The antibody in this study covered a surface of strands and adjoining loops on a lipocalin family protein from Dysgonomonas, where aromatic and aliphatic side chains lay among charged ones. All structures and effects on binding described here were computed, not measured, and may be mistaken.

Target sequence: MSIIVFTACDEGVDEMDNPNPVLGVWNSYHQDTDSLVMTRVFTVDFYSYFMFAEGKVQNEMNKQHYYINKTQIILDQYTQDYVIDGDTLWITNSKGDQVTKYLKADK

Starting antibody variable domains: VH: EVQLVESGGGLIQPGGSLRLSCAASGLTLSYNSLSWVRQAPGKGLEWVSVILSPTITGYADSVKGRFTISRDNSKNTLYLQMNSLRAEDTAVYYCARQDMGFGSWGQGTLVTVSS VL: DIQMTQSPSSLSASVGDRVTITCQASQDINKNLNWYQQKPGKAPKLLIYDATSLQTGVPSRFSGSGSGTDFTFTISSLQPEDIATYYCQQNENLNRTFGQGTRLEIK

Modelled complex:
Amino acid sequence: MSIIVFTACDEGVDEMDNPNPVLGVWNSYHQDTDSLVMTRVFTVDFYSYFMFAEGKVQNEMNKQHYYINKTQIILDQYTQDYVIDGDTLWITNSKGDQVTKYLKADK
Amino acid sequence: EVQLVESGGGLIQPGGSLRLSCAASGLTLSYNSLSWVRQAPGKGLEWVSVILSPTITGYADSVKGRFTISRDNSKNTLYLQMNSLRAEDTAVYYCARQDMGFGSWGQGTLVTVSS
Amino acid sequence: DIQMTQSPSSLSASVGDRVTITCQASQDINKNLNWYQQKPGKAPKLLIYDATSLQTGVPSRFSGSGSGTDFTFTISSLQPEDIATYYCQQNENLNRTFGQGTRLEIK
């Protein structure tokens, strides 16, 4: 359903005018070593991700269109639930059985 | 509306250094992908560098090791530090915002590297 | 770096002609190819993104096709204001390389 960015409340400002809460750069880290594992980049237009091993990019997805609603990031082939709390972003995988924590990187 | 304004160009001798700035308005720099693209007089477009984050940057082979892209989000400004300049770096330097393509461009700033 | 080769380097055509410019990538870039128009003394203007999608405000006489390594840009009926240099550009990876350009003149 909701493939359009929106806020829940302002009837004069349907969501193209409201901030997309996932905008920016978000990093996940290995809990034991604190090394960077994955960066998710959300621009106003596209989504990219970069996966790291030993400080270097090992895998990446270039650009992809995305849509967002209040609870979901909607990609071409799947949807991921998200929750944001300040500088912390929690993303649930498409199966719904794992949640990954991301921290805002470039404030 | 999006505006990108480059500055810092000028005449410099080979081996010298310059820092270019691109002041952005109508967009938040950290929510956008920005690049530097250059064009030598009478020549084609050459992509120079991109920044997505402090740790995710890209450079053309012709400038690797000599140029550094950076940004200051508090000033909403993109930078290009150019060191060890050569005559072949002479060009108009544009900053450009990338959405699905380079849809927003500045007016450019001229860098001339000559004795 | 992914190399982009445009053909021809220049061409001359009459108003009303169909104009075709090609672009070849040195490796598979899927549909991650853009086309730009640049008039003398001006910044480039994005015409087509993702090989086939027309940018907002661009006349429908402009079109693009292709995927993989071979791409075509077409002006269906050339107009006097289409005098410009045209560039292809790959957007598959961070390097974002351009073709060398095609100068289009009106007879």
């Amino acid at each position: 359903m909701s493939i359009i960015v929106f806020t829940a409340c302002d009837e004069g400002v349907d969501e193209m005018d409201n901030p997309n809460p996932v905008l920016g750069v978000w990093n996940s880290y290995h809990q034991d070593t604190d090394s960077l594992v994955m960066t998710r980049v959300f621009t106003v237009d596209f989504y990219s991700y970069f996966m790291f091993a030993e400080g270097k990019v090992q895998n990446e997805m270039n650009k992809q269109h995305y849509y967002i609603n209040k609870t979901q990031i909607i990609l071409d082939q799947y949807t991921q639930d998200y929750v944001i709390d300040g500088d912390t972003l929690w993303i649930t995988n498409s199966k719904g059985d794992q949640v990954t924590k991301y921290l805002k990187a470039d404030k | 509306e999006v505006q990108l304004v480059e500055s810092g160009g000028g005449l410099i001798q080979p081996g010298g250094s310059l820092r270019l700035s691109c002041a952005a308005s109508g967009l938040t720099l950290s929510y956008n992908s920005l690049s530097w693209v250059r064009q030598a007089p009478g020549k084609g477009l050459e992509w120079v560098s991109v920044i997505l984050s402090p740790t995710i940057t890209g450079y053309a082979d012709s400038v690797k090791g000599r140029f550094t892209i950076s940004r200051d989000n508090s000033k909403n400004t993109l930078y290009l530090q150019m060191n060890s300049l050569r005559a072949e770096d002479t060009a108009v330097y544009y900053c450009a915002r990338q959405d699905m393509g380079f849809g927003s461009w500045g007016q450019g700033t001229l860098v001339t590297v000559s004795s | 770096d992914i190399q982009m080769t445009q053909s021809p380097s220049s061409l001359s055509a009459s108003v009303g002609d169909r104009v075709t410019i090609t672009c070849q990538a040195s490796q598979d870039i899927n549909k991650n190819l853009n086309w730009y128009q640049q008039k003398p003394g001006k910044a480039p203007k994005l015409l087509i993104y993702d090989a086939t999608s027309l940018q907002t405000g661009v006349p429908s006489r402009f079109s693009g096709s292709g995927s993989g390594t071979d791409f075509t840009f077409t002006i269906s009926s050339l107009q006097p204001e289409d005098i410009a240099t045209y560039y292809c550009q790959q957007n598959e990876n961070l390097n974002r390389t351009f073709g060398q350009g095609t100068r289009l003149e009106i007879k």

HC and LC denote the antibody's heavy and light chains, numbered sequentially along each chain shown. Each trial was compared with the parent sequence, the best design up to that point. The starting antibody had no reliably modelled position on the target.

The first trial, HC Y31→V in CDR-H1, scored below the parent sequence. A small branched side chain replaced a phenol ring, but neither version docked convincingly, so contacts could not explain the difference.

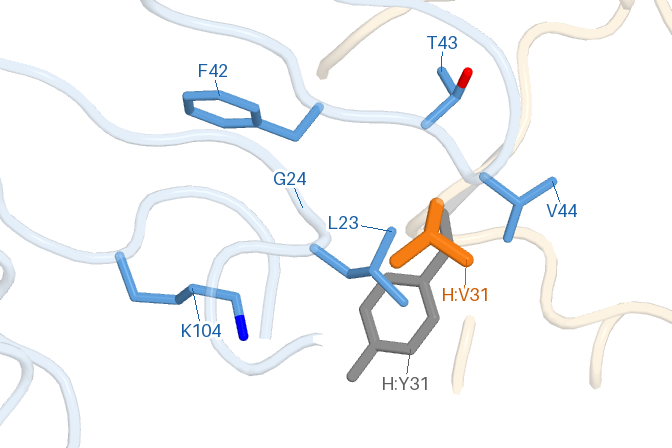
HC Y31→V near target L23, G24 and V44, with the old side chain gray, the new one orange and target residues blue. These views use one predicted model apiece and draw its polar contacts as dashes; the discussion ignores those that don't recur across predictions.

HC Y31→F, N32→S and P54→I together were predicted to weaken binding. They removed a hydroxyl, shortened a polar side chain and freed the CDR-H2 backbone from a proline ring. The placement stayed uncertain, and no single mutation could be blamed.

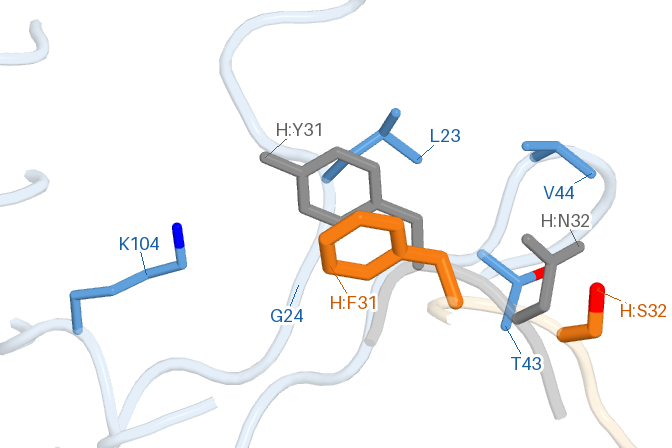
HC Y31→F and N32→S with target L23, T43 and V44.

With HC L52→I, HC P54→H and LC N93→A, computed binding went down. These mutations altered branching and polarity in CDR-H2 and removed an amide from CDR-L3, without yielding an interpretable interface.

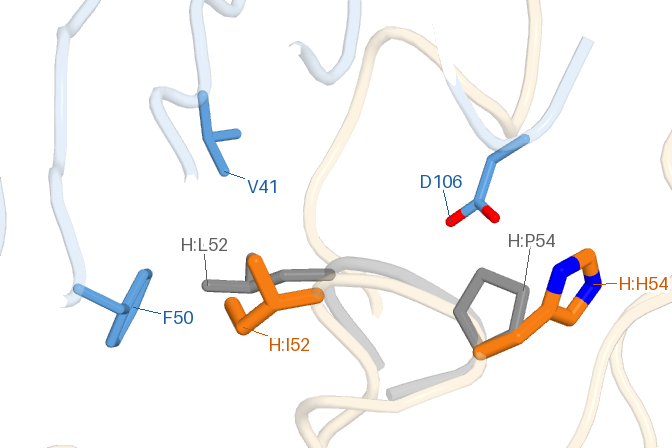
HC L52→I and P54→H with target V41, F50 and D106.

HC Y31→F paired with HC M100→P scored below the parent sequence. Proline may have constrained CDR-H3 unfavorably, but there were no dependable contacts to test that idea.

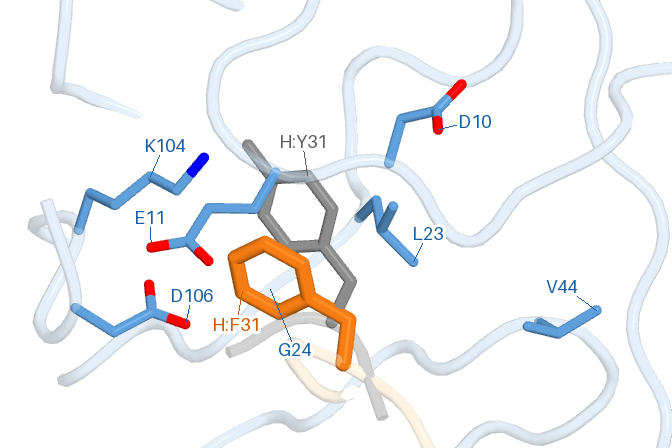
HC Y31→F with target L23, V44 and K104.

HC N32→D alone was predicted to weaken binding. It added a negative charge with little change in shape, though the unsettled complex left the cause unknown.

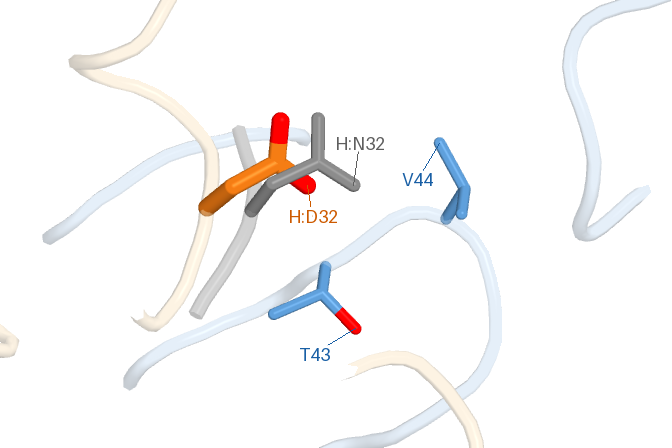
HC N32→D with target T43 and V44.

When HC Y31→W was combined with LC N32→W, computed binding fell. Large indole rings in CDR-H1 and CDR-L1 did not give the antibody a definite place on the target.

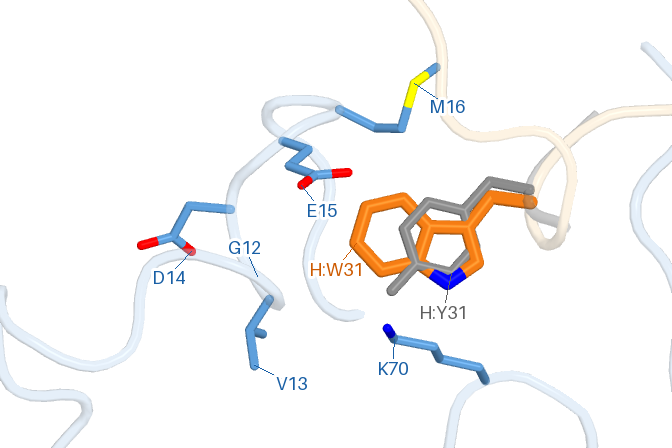
HC Y31→W near target V13, E15 and M16, with the old binder overlaid on the new pose.

HC S33→Q scored below the parent sequence. The longer polar side chain left the docking unresolved, and the starting antibody remained the parent.

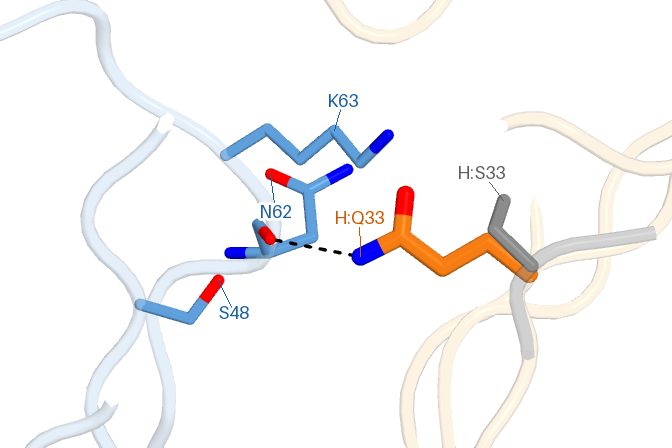
HC S33→Q near target S48, N62 and K63, with the old binder overlaid on the new pose.

HC S30→Y was predicted to strengthen binding and was carried forward. A defined complex now emerged. The tyrosine lay against target G24, V25 and the terminal stretch from K104 to K107, and hydrogen-bonded to the backbone of V25 and A105. It probably acted as an anchor, since tyrosine offers a broad ring for packing and a hydroxyl that reaches much farther than serine's.

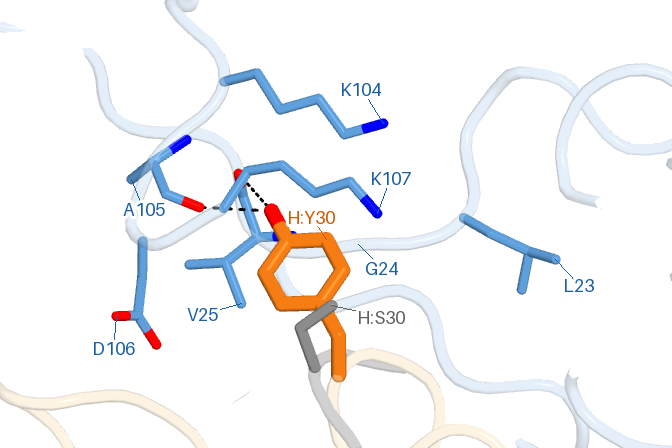
HC S30→Y with target G24, V25 and K104 to K107.

HC F102→S with LC E92→V scored above the parent sequence, and both were kept. HC position 102, in CDR-H3, had no lasting target contact either way. In CDR-L3, the glutamate's backbone hydrogen bond to target N62 gave way to valine resting against N62 and forming a main-chain hydrogen bond with target K63.

Elsewhere, LC N91 gained a backbone hydrogen bond to target K63, LC N93 bonded to target S48, and HC I56 met target T39, while LC D50 lost its salt bridge to K63. A better seating of CDR-L3 may have outweighed that loss, although the two mutations were never tested separately.

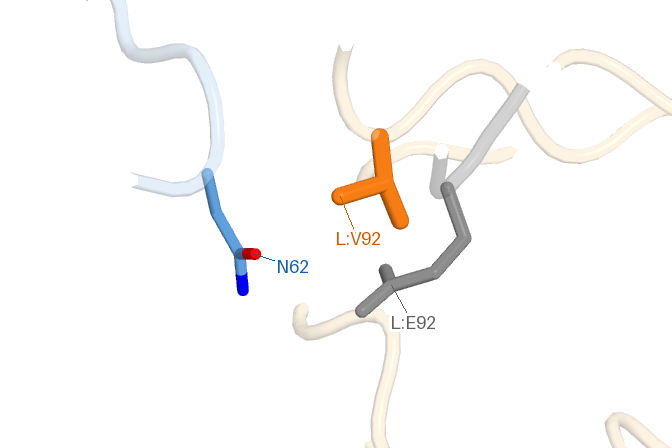
LC E92→V with target N62.

HC L52→P, HC D99→K and LC L94→I sent computed binding sharply down, and the defined complex was lost. HC L52 had contacted target V41, F46 and F50, and LC L94 had touched target F50 and E60, so reshaping them may have disrupted a largely hydrophobic patch. HC D99 had lain against target F46 and the like-charged D45. Lysine might have been expected to suit that acid, but any benefit was hidden in the combination.

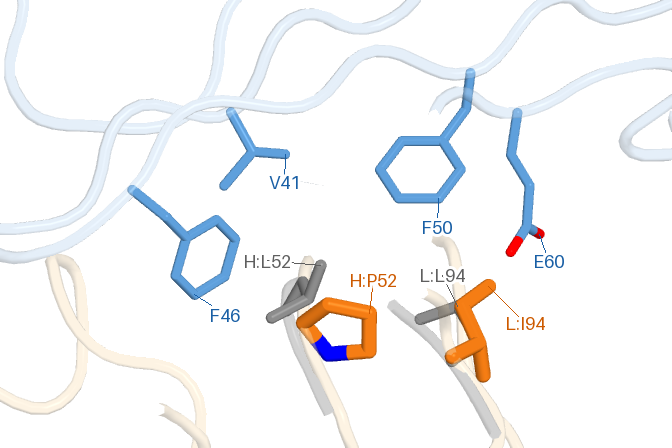
HC L52→P and LC L94→I with target V41, F46, F50 and E60, the variant overlaid on the earlier pose.

HC I56→Y with HC D99→L scored far below the parent sequence. HC I56 had nestled against target T39, F50 and F52, where tyrosine may have been too bulky. Leucine removed the like-charge pairing with target D45, yet the antibody no longer docked reliably. HC D99 may have been more useful than its charge suggested, but neither replacement of it was tested alone.

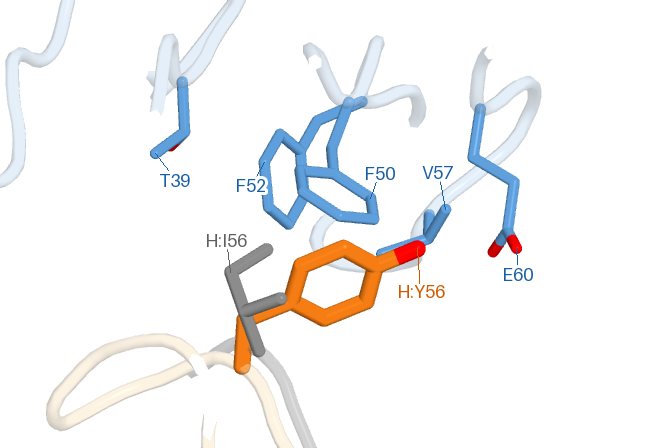
HC I56→Y with target T39, F50 and F52, the variant overlaid on the earlier pose.

The combination of HC Y31→G, HC L52→I and LC L94→G was predicted to weaken binding greatly. HC Y31 had leaned on target L23 and shared a main-chain hydrogen bond with target V44, while both leucines had touched target F50. The glycines removed side chains and added flexibility, which plausibly explained the loss of a settled pose, though the isoleucine could also have contributed.

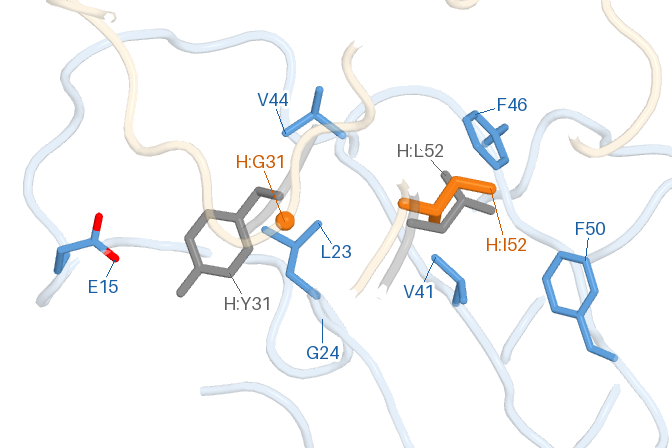
HC L52→I and Y31→G with target L23, V44, F46 and F50, the variant overlaid on the earlier pose.

HC G26→R left computed binding about the same and was not retained. Neither glycine nor arginine engaged the target consistently from this CDR-H1 position, and HC L52 slipped away from target F46 without evident cost.

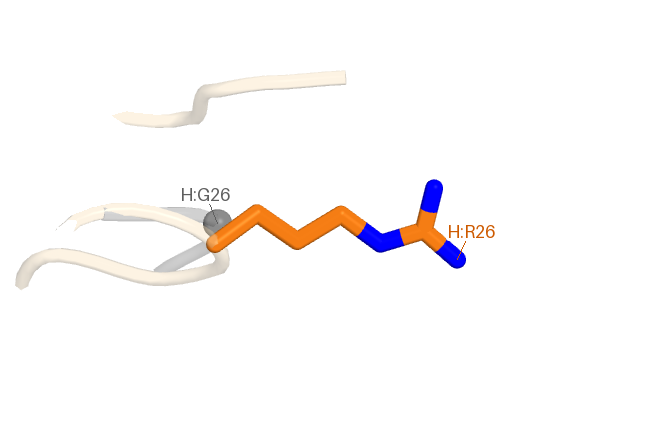
HC G26→R, with no target residue close enough to be drawn.

HC S33→L scored above the parent sequence and was adopted. Like serine, leucine touched target F46, but its larger nonpolar surface probably suited the aromatic ring better. Polar glutamine had not helped here, albeit in the starting antibody. The interface also shifted: LC L94 reached target M61, HC L52 left target V41 and F46, and LC V92 left target N62.

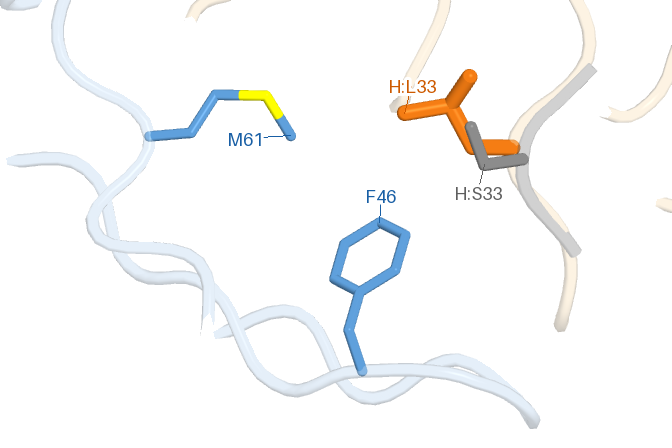
HC S33→L with target F46 and M61.

With HC G26→R, L27→F and G103→S, computed binding went up, and all three were kept. None of these positions had held a steady contact before. Now HC R26 formed a main-chain hydrogen bond with target E15 and HC F27 lay against that glutamate, while HC S103 made no lasting contact.

HC R97 also gained a salt bridge to target E15, HC S102 a backbone hydrogen bond to target D45, and LC N93 a contact with target N59. LC R96 no longer sat near the like-charged target K63. Engaging the E15 loop may have driven the gain. Arginine at HC 26 had done little alone in an earlier parent, so it was unlikely to be the sole cause.

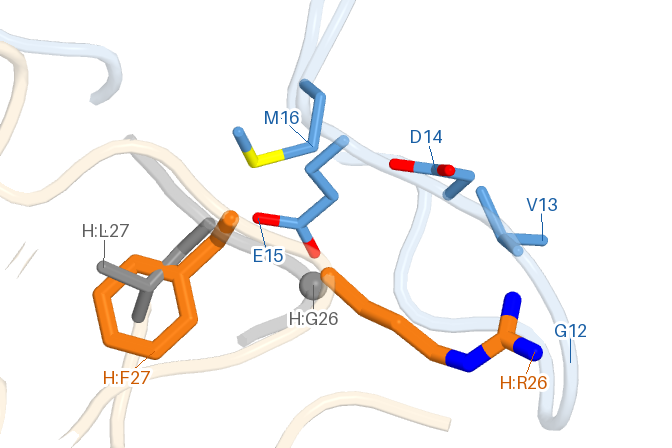
HC G26→R and L27→F with target G12 to M16, the old binder overlaid on the new pose.

This design was the best overall and scored far above the start, although its interface was modelled with only moderate confidence. It carried HC G26→R, L27→F, S30→Y, S33→L, F102→S and G103→S, together with LC E92→V.

Final sequence: VH: EVQLVESGGGLIQPGGSLRLSCAASRFTLYYNLLSWVRQAPGKGLEWVSVILSPTITGYADSVKGRFTISRDNSKNTLYLQMNSLRAEDTAVYYCARQDMGSSSWGQGTLVTVSS VL: DIQMTQSPSSLSASVGDRVTITCQASQDINKNLNWYQQKPGKAPKLLIYDATSLQTGVPSRFSGSGSGTDFTFTISSLQPEDIATYYCQQNVNLNRTFGQGTRLEIK

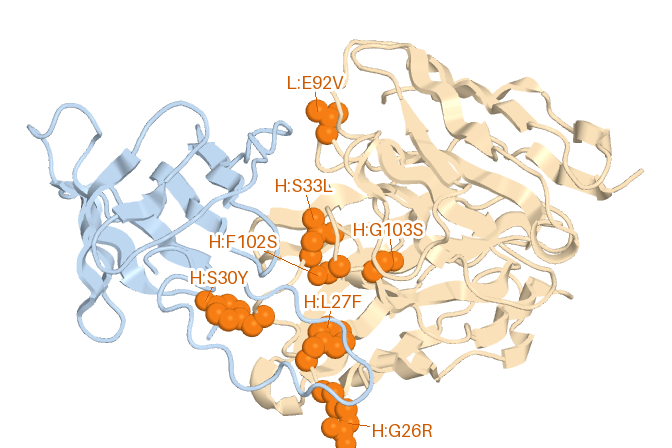
The whole final complex, with the target pale blue, the binder pale orange and side chains that differ from the start as orange spheres.

The predictions favored a tyrosine at HC 30, able to pack beside target V25 and K104 to K107 while bonding to exposed backbone, and a leucine at HC 33 against target F46. These were the gains traced to single mutations. They also favored keeping HC Y31 by target L23 and V44, and aliphatic side chains at HC 52, HC 56 and LC 94 around target F50.

Around that core, the modelled interface paired HC R97 and framework R71 with target E15 and D106, placed aromatic HC F27 against E15, and used small polar HC S102 at target D45. LC N32, D50 and N95 supplied hydrogen bonds to target K63, H65 and N59, respectively. The changes to avoid, on evidence drawn mostly from combined mutations, were replacing HC Y31, putting glycine, proline or a bulky ring at the aliphatic positions, and removing HC D99 merely because it lay near another acid.